Researcher: How does a nanobody grip a mostly helical surface where acidic side chains lie among small polar residues and hydrophobic ones? It has to cover the greasy parts without stranding the charges. The site is on the quinol monooxygenase YgiN from Alphaproteobacteria.

The target sequence is: MSKARLLVELDVIPDQADAFVAMFLSEFVSRSRTEDGCEQYELWRDPANPAKMTIIEVWRDQAALDVHLSQSWFGDWAPKMEAMQATPLVVRALASVED

The starting nanobody is: EVQLVESGGGLVQPGGSLRLSCAASGFTLKYYSMSWVRQAPGKGLEWIGRIGLYDITAYNPSLKSLVTISRDNSKNTLYLQMNSLRAEDTATYYCARIKSGGYYTPEAELKGLDYWGQGTTVTVSS

Computed backbone of the complex, before any changes:
Amino acid sequence: MSKARLLVELDVIPDQADAFVAMFLSEFVSRSRTEDGCEQYELWRDPANPAKMTIIEVWRDQAALDVHLSQSWFGDWAPKMEAMQATPLVVRALASVED
Amino acid sequence: EVQLVESGGGLVQPGGSLRLSCAASGFTLKYYSMSWVRQAPGKGLEWIGRIGLYDITAYNPSLKSLVTISRDNSKNTLYLQMNSLRAEDTATYYCARIKSGGYYTPEAELKGLDYWGQGTTVTVSS
Repeated sequence: MSKARLLVELDVIPDQADAFVAMFLSEFVSRSRTEDGCEQYELWRDPANPAKMTIIEVWRDQAALDVHLSQSWFGDWAPKMEAMQATPLVVRALASVED
Repeated sequence: EVQLVESGGGLVQPGGSLRLSCAASGFTLKYYSMSWVRQAPGKGLEWIGRIGLYDITAYNPSLKSLVTISRDNSKNTLYLQMNSLRAEDTATYYCARIKSGGYYTPEAELKGLDYWGQGTTVTVSS
């Protein structure tokens, strides 16, 4: 039962950081958490630099993550998300040493 | 209006290679997952594979060594590269946008498609 774990890092345009958080919670977090196999989906920010953010994702398995990555609603909101980014997403797929 | 237009089909000899194109309009390709599907004459639909977010691909196991899916986001265009073509690869080839996908079987992948192109025909013949 290998879980799929992602850390997705980005910098947001600083003047838009609070707006990004509101949009991301409303449109990405709310939908992702309803998906079968979603075990964790959160947005964290660096307290020393609130525009530096990480999305924390844990999925029951790779199949659940593949379904998540294939949802068309993500494409409906991705342009708004991208317009608020200062840097491209950096996606890191990780395994827990306890898996 | 979402539109998908396949091109690049035609006659090719056995053992040959061919690259099909799928020009997308009405949406920005890089934000969506896409599939290629084919239908041989007189046969049902066969899912070939998909390309999703972060350009992650998955393929029908029966075709995995013969095909490669890619895209050029600057041209809003999806590609299917086919190698070592055989007579049984004669079919109409479609690109389609995924509404819901990432499933475990080719049959389930076919059910998650919402917009289809008109198809481009590939004939593999001497």

Modeller: The structures, and whether each mutation helps or hurts, come from computation and have no experimental confirmation. Numbering runs sequentially along each chain, not by an antibody scheme.

Researcher: What does I98V do in the binder's CDR3?

Modeller: Ile98 only grazes the target's Ser70 and Ser72. Predicted affinity is about level, so isoleucine stays. Valine grazes the same serines, suggesting that the extra carbon matters little in this setting.

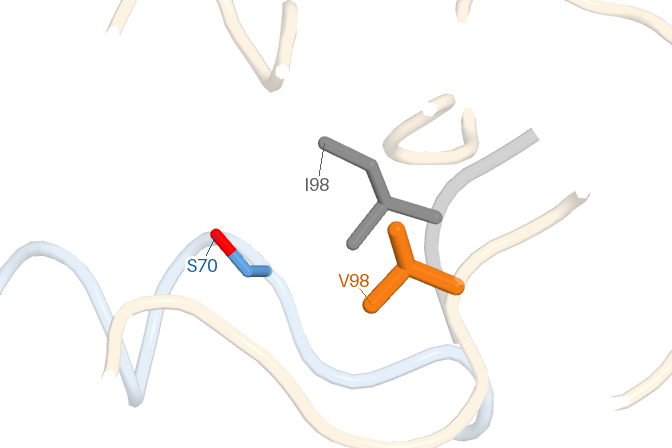
I98V beside target Ser70, with the old side chain gray, the new one orange and target residues blue. The close-ups each come from a single predicted structure, whose polar contacts are dashed; the description keeps to bonds found in a majority of the models.

Researcher: And Y31K, in CDR1?

Modeller: Tyr31 lies against the target's helical Gly75, Ala78, Pro79 and Glu82, and hydrogen-bonds to that glutamate. The mutation brings a large predicted loss, and the mutant cannot be placed reliably. Lysine could in principle pair with glutamate, but probably cannot replace a flat ring covering small residues.

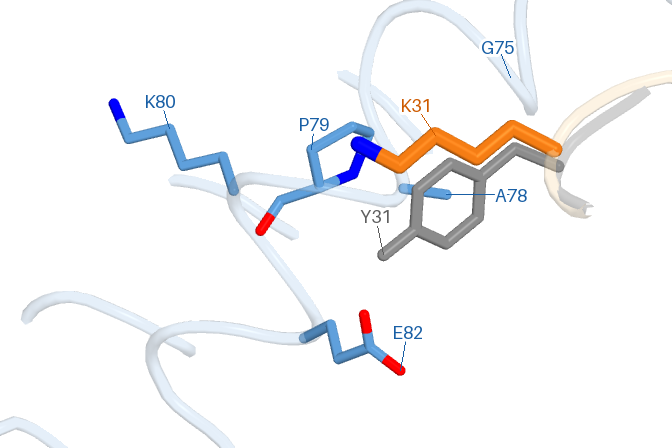
Y31K laid onto the earlier pose, near target Gly75, Ala78, Pro79 and Glu82.

Researcher: What about Y32W next door?

Modeller: Tyr32 rests on target Ser72 and Gly75 and hydrogen-bonds to Asp76. Tryptophan comes out behind in the prediction, with an uncertain pose. Though aromatic, it is bulkier and lacks the hydroxyl, which may spoil the fit to Asp76.

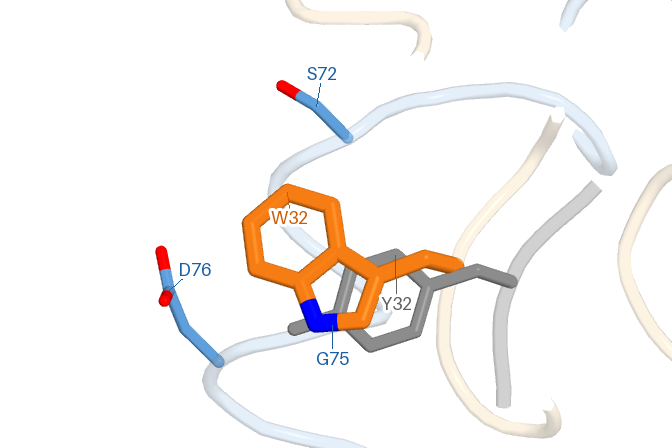
Y32W with target Ser72, Gly75 and Asp76.

Researcher: Suppose Y32N comes together with L53I in CDR2?

Modeller: Tyr32 has those same contacts, while Leu53 sits against the target's hydrophobic Leu69 and Phe74. Predicted affinity falls sharply, and no dependable pose emerges. Losing the ring or moving the aliphatic branch point could each disturb packing; this mutant cannot separate them.

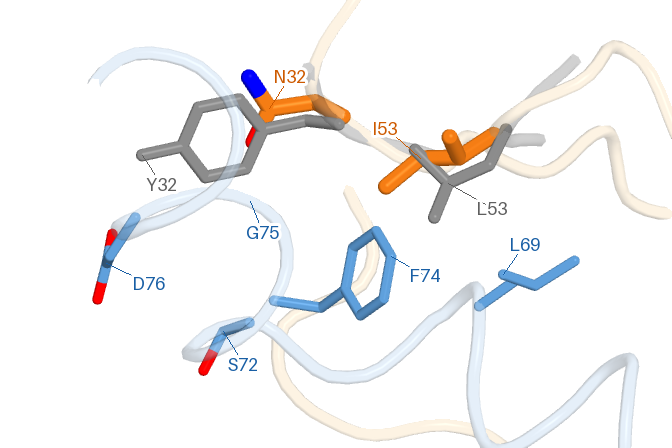
Y32N and L53I with target Leu69, Ser72, Phe74, Gly75 and Asp76.

Researcher: How does Y31L fare?

Modeller: It replaces the tyrosine spanning target Gly75, Ala78, Pro79 and Glu82, and comes out far behind in the prediction. Its contacts are unresolved, but hydrophobicity alone seems no substitute for the ring and its hydroxyl.

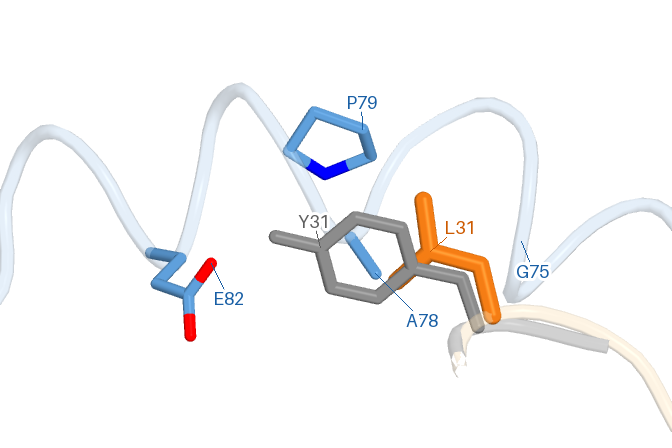
Y31L laid onto the earlier pose, with target Gly75, Ala78, Pro79 and Glu82.

Researcher: What happens with R50V in CDR2?

Modeller: Arg50 forms a salt bridge with the target's Asp66. The predicted loss is large, leaving no trustworthy pose. A short, neutral valine would presumably leave that carboxylate without its partner.

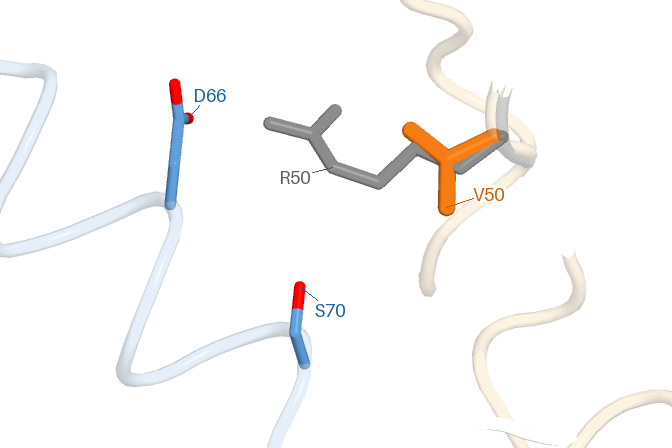
R50V laid onto the earlier pose, with target Asp66 and Ser70.

Researcher: And Y54R in the same loop?

Modeller: Tyr54 leans on Val91, in a target strand. Predicted affinity rises, making this the best design so far. Arg54 holds no persistent target contact, but the binder's Tyr104 gains a hydrogen bond to target Asp66. The benefit may be indirect; local contacts do not explain it.

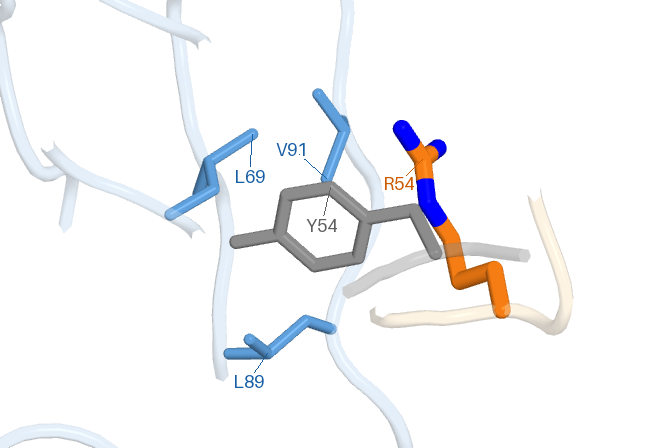
Y54R with target Leu69, Leu89 and Val91.

Researcher: With Arg54 carried forward, what does L53M do?

Modeller: Leu53 nestles against target Leu69 and Phe74. The prediction is essentially unchanged, and leucine stays. Methionine only brushes that pair, so the position may tolerate a looser hydrophobic fit.

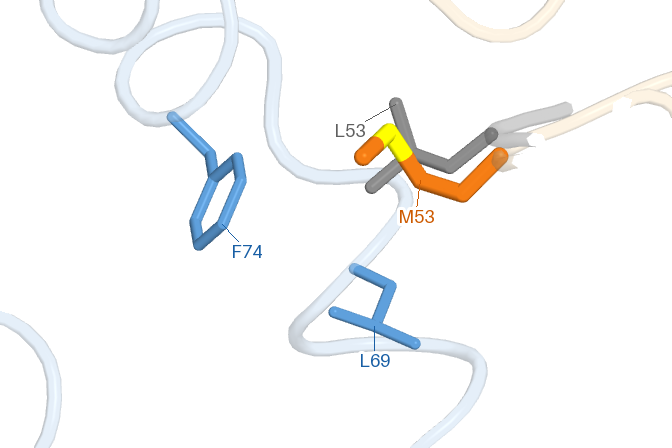
L53M with target Leu69 and Phe74.

Researcher: What about Y32N alone?

Modeller: It removes the ring on target Ser72 and Gly75 and the hydroxyl bonded to Asp76. Predicted affinity falls steeply, with no reliable placement. Asparagine is probably too short to do both jobs. This mutation could therefore account for the earlier double mutant's result, leaving L53I unjudged.

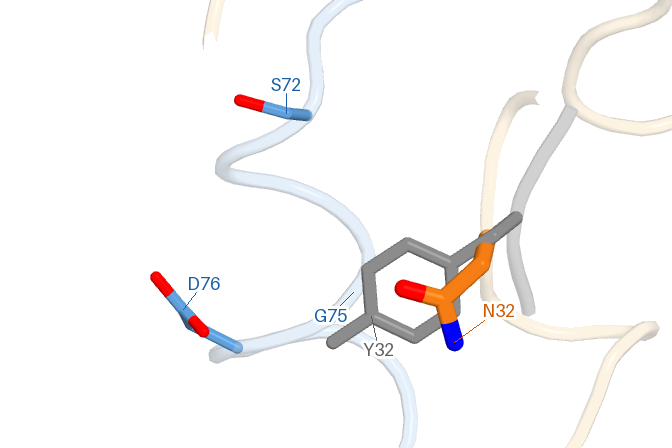
Y32N with target Ser72, Gly75 and Asp76.

Researcher: In CDR3, what comes of G102P with Y103A?

Modeller: Gly102 skims the target's Val67, and Tyr103 presses against it. The pair gives a predicted loss. Pro102 now meets target Asp66 and Val67, while Ala103 has no lasting contact. The proline's packing may not repay the missing ring, or its rigidity may strain the loop.

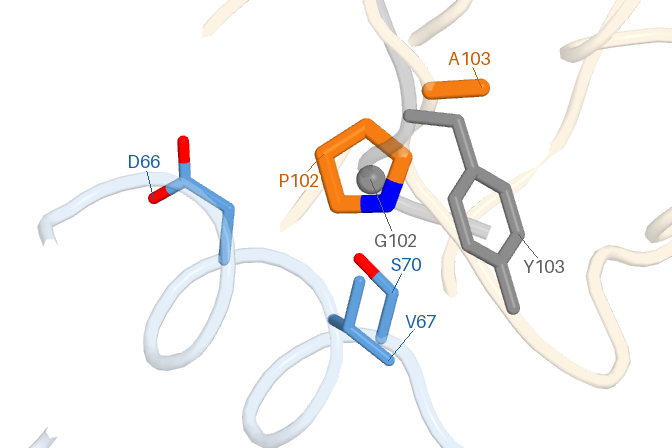
G102P and Y103A with target Asp66, Val67 and Ser70.

Researcher: And Y31R?

Modeller: Tyr31 covers the target helix from Gly75 to Glu82, bonding to the latter. Arginine comes out far behind in the prediction, its pose undetermined. Taken with lysine and leucine, this suggests that the patch rewards tyrosine's shape and hydroxyl over charge or greasiness alone.

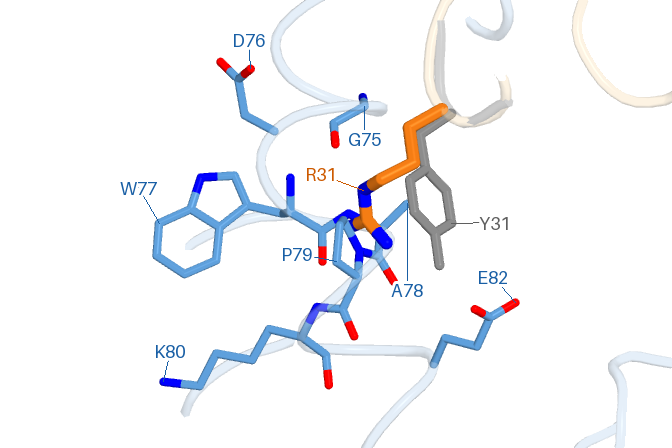
Y31R laid onto the earlier pose, near target Gly75, Ala78, Pro79 and Glu82.

Researcher: What does K99L change in CDR3?

Modeller: Lys99 makes a backbone-to-backbone hydrogen bond with target Ser72. Predicted affinity falls. Leucine keeps that bond, so the contacts offer no explanation; perhaps lysine's charge suits this acidic surface.

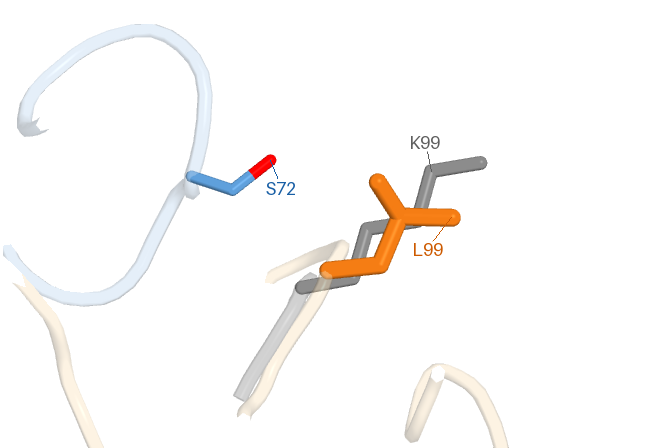
K99L with target Ser72.

Researcher: Back in CDR1, how about S33Q?

Modeller: Ser33 lightly touches target Leu69 and Ser70. The result is a large predicted loss, without a credible pose. There may be too little room for glutamine's longer side chain.

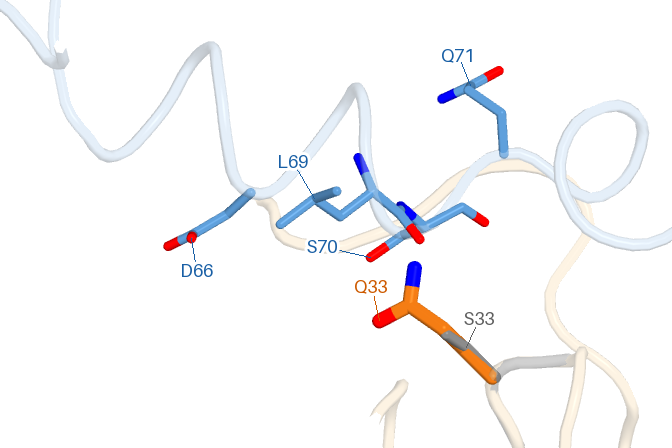
S33Q laid onto the earlier pose, with target Asp66, Leu69, Ser70 and Gln71.

Researcher: And Y32L combined with S33Y?

Modeller: Tyr32 engages target Ser72, Gly75 and Asp76, while Ser33 just reaches Leu69 and Ser70. Predicted affinity falls a long way, and the new contacts are uncertain. Leucine cannot supply the side-chain hydrogen bond, and tyrosine may crowd position 33, but their shares are unknown.

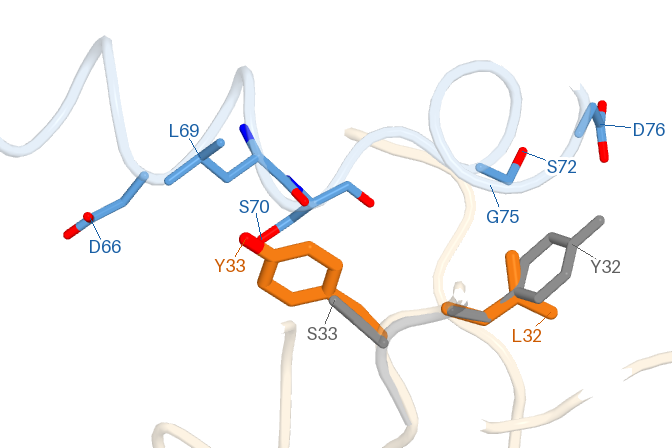
Y32L and S33Y laid onto the earlier pose, near target Leu69, Ser70, Ser72 and Asp76.

Researcher: What about S33A with G101A in CDR3?

Modeller: Ser33 has glancing contact with target Leu69 and Ser70, and Gly101 with Val67 and Ser70. This mutant comes out ahead in the prediction and becomes the best design so far. Ala33 settles against Ser70, and Ala101 against Val67. Methyl groups plausibly fit these narrow gaps, though neither mutation can be credited alone.

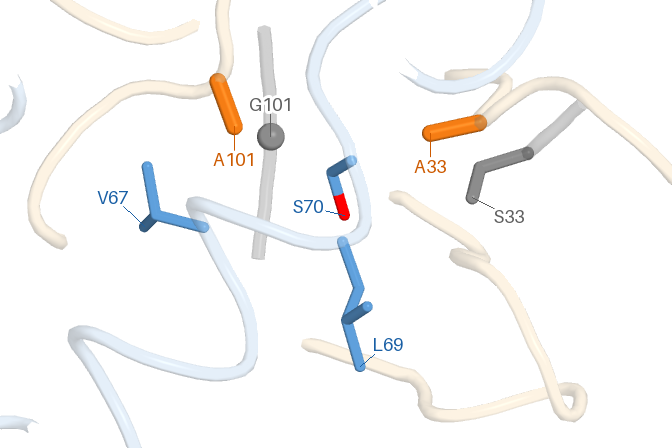
S33A and G101A with target Val67, Leu69 and Ser70.

Researcher: Keeping both alanines, what follows from Y31T with R50I?

Modeller: Tyr31 still covers its helical patch and bonds to target Glu82, whereas Arg50 now only brushes target Asp66, Val67 and Ser70. A large predicted loss follows, and the mutant has no well-defined pose. Both positions have been sensitive individually, so losing either the ring or the charge could be responsible.

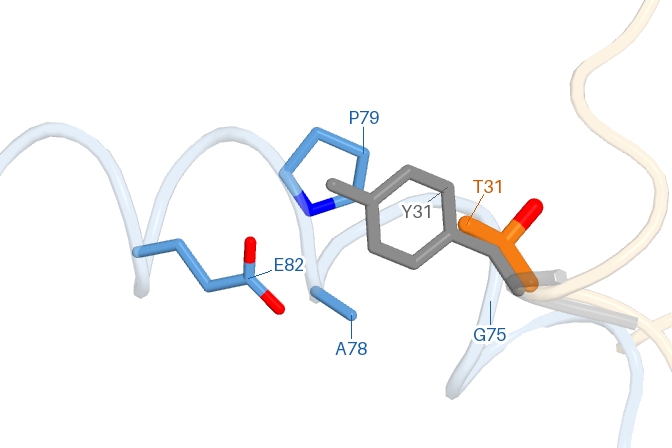
Y31T laid onto the earlier pose, with target Gly75, Ala78, Pro79 and Glu82.

Researcher: And I98V on the best design so far?

Modeller: Ile98 still grazes target Ser70 and Ser72. This time there is a predicted gain, and valine is kept. Its own contacts remain faint, but binder Arg50 regains its salt bridge with target Asp66, and binder Tyr103 gains a hydrogen bond to target Asp61. The smaller residue may let the loops settle differently. Since it was neutral earlier, its effect appears to depend on the intervening mutations.

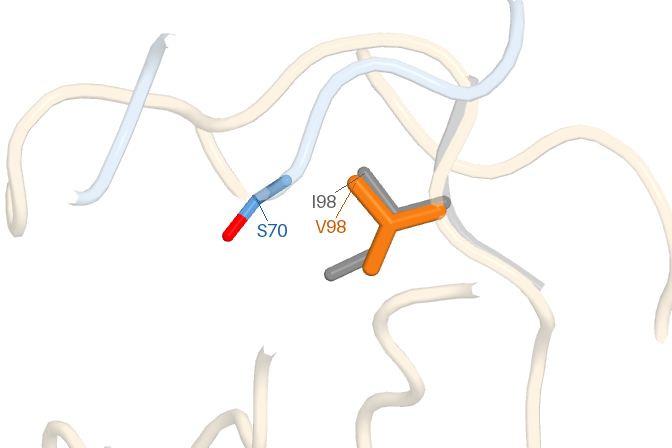
I98V with target Ser70.

Researcher: Which design is best overall?

Modeller: The one carrying S33A, Y54R, I98V and G101A. It comes out far ahead of the start in the prediction, with a confidently modelled interface.

Its sequence is: EVQLVESGGGLVQPGGSLRLSCAASGFTLKYYAMSWVRQAPGKGLEWIGRIGLRDITAYNPSLKSLVTISRDNSKNTLYLQMNSLRAEDTATYYCARVKSAGYYTPEAELKGLDYWGQGTTVTVSS

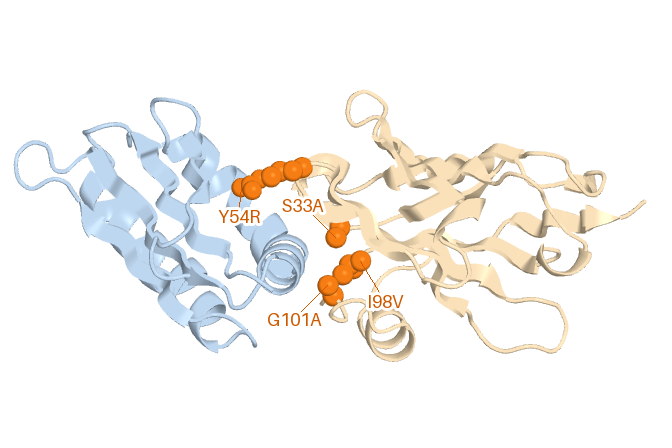
The final complex, with the target pale blue, the binder pale orange and side chains that differ from the start as orange spheres.

Researcher: So what does this target want from a binder?

Modeller: The predictions favor tyrosines that cover helical surface while hydrogen-bonding to carboxylates. In CDR1, Tyr31 pairs with target Glu82, and Tyr32 with Asp76. In CDR3, Tyr103 covers target Ala63, Ala64 and Val67 and bonds to Arg60 and Asp61, while Tyr104 lies on target Ala63 and bonds to Asp66.

Around those rings, they favor Arg50 for the target's Asp66 and Ser70, and a hydrophobic residue such as Leu53 for its Leu69 and Phe74. Binder Lys99 holds target Ser72 through the backbone, yet is preferred to leucine. Alanines at binder positions 33 and 101 are favored as a pair, while Arg54 and, in this background, Val98 seem to help indirectly.

The predictions argue against replacing either CDR1 tyrosine, trading Arg50 for a short hydrophobic residue, putting bulk at position 33, or combining Pro102 with the loss of Tyr103.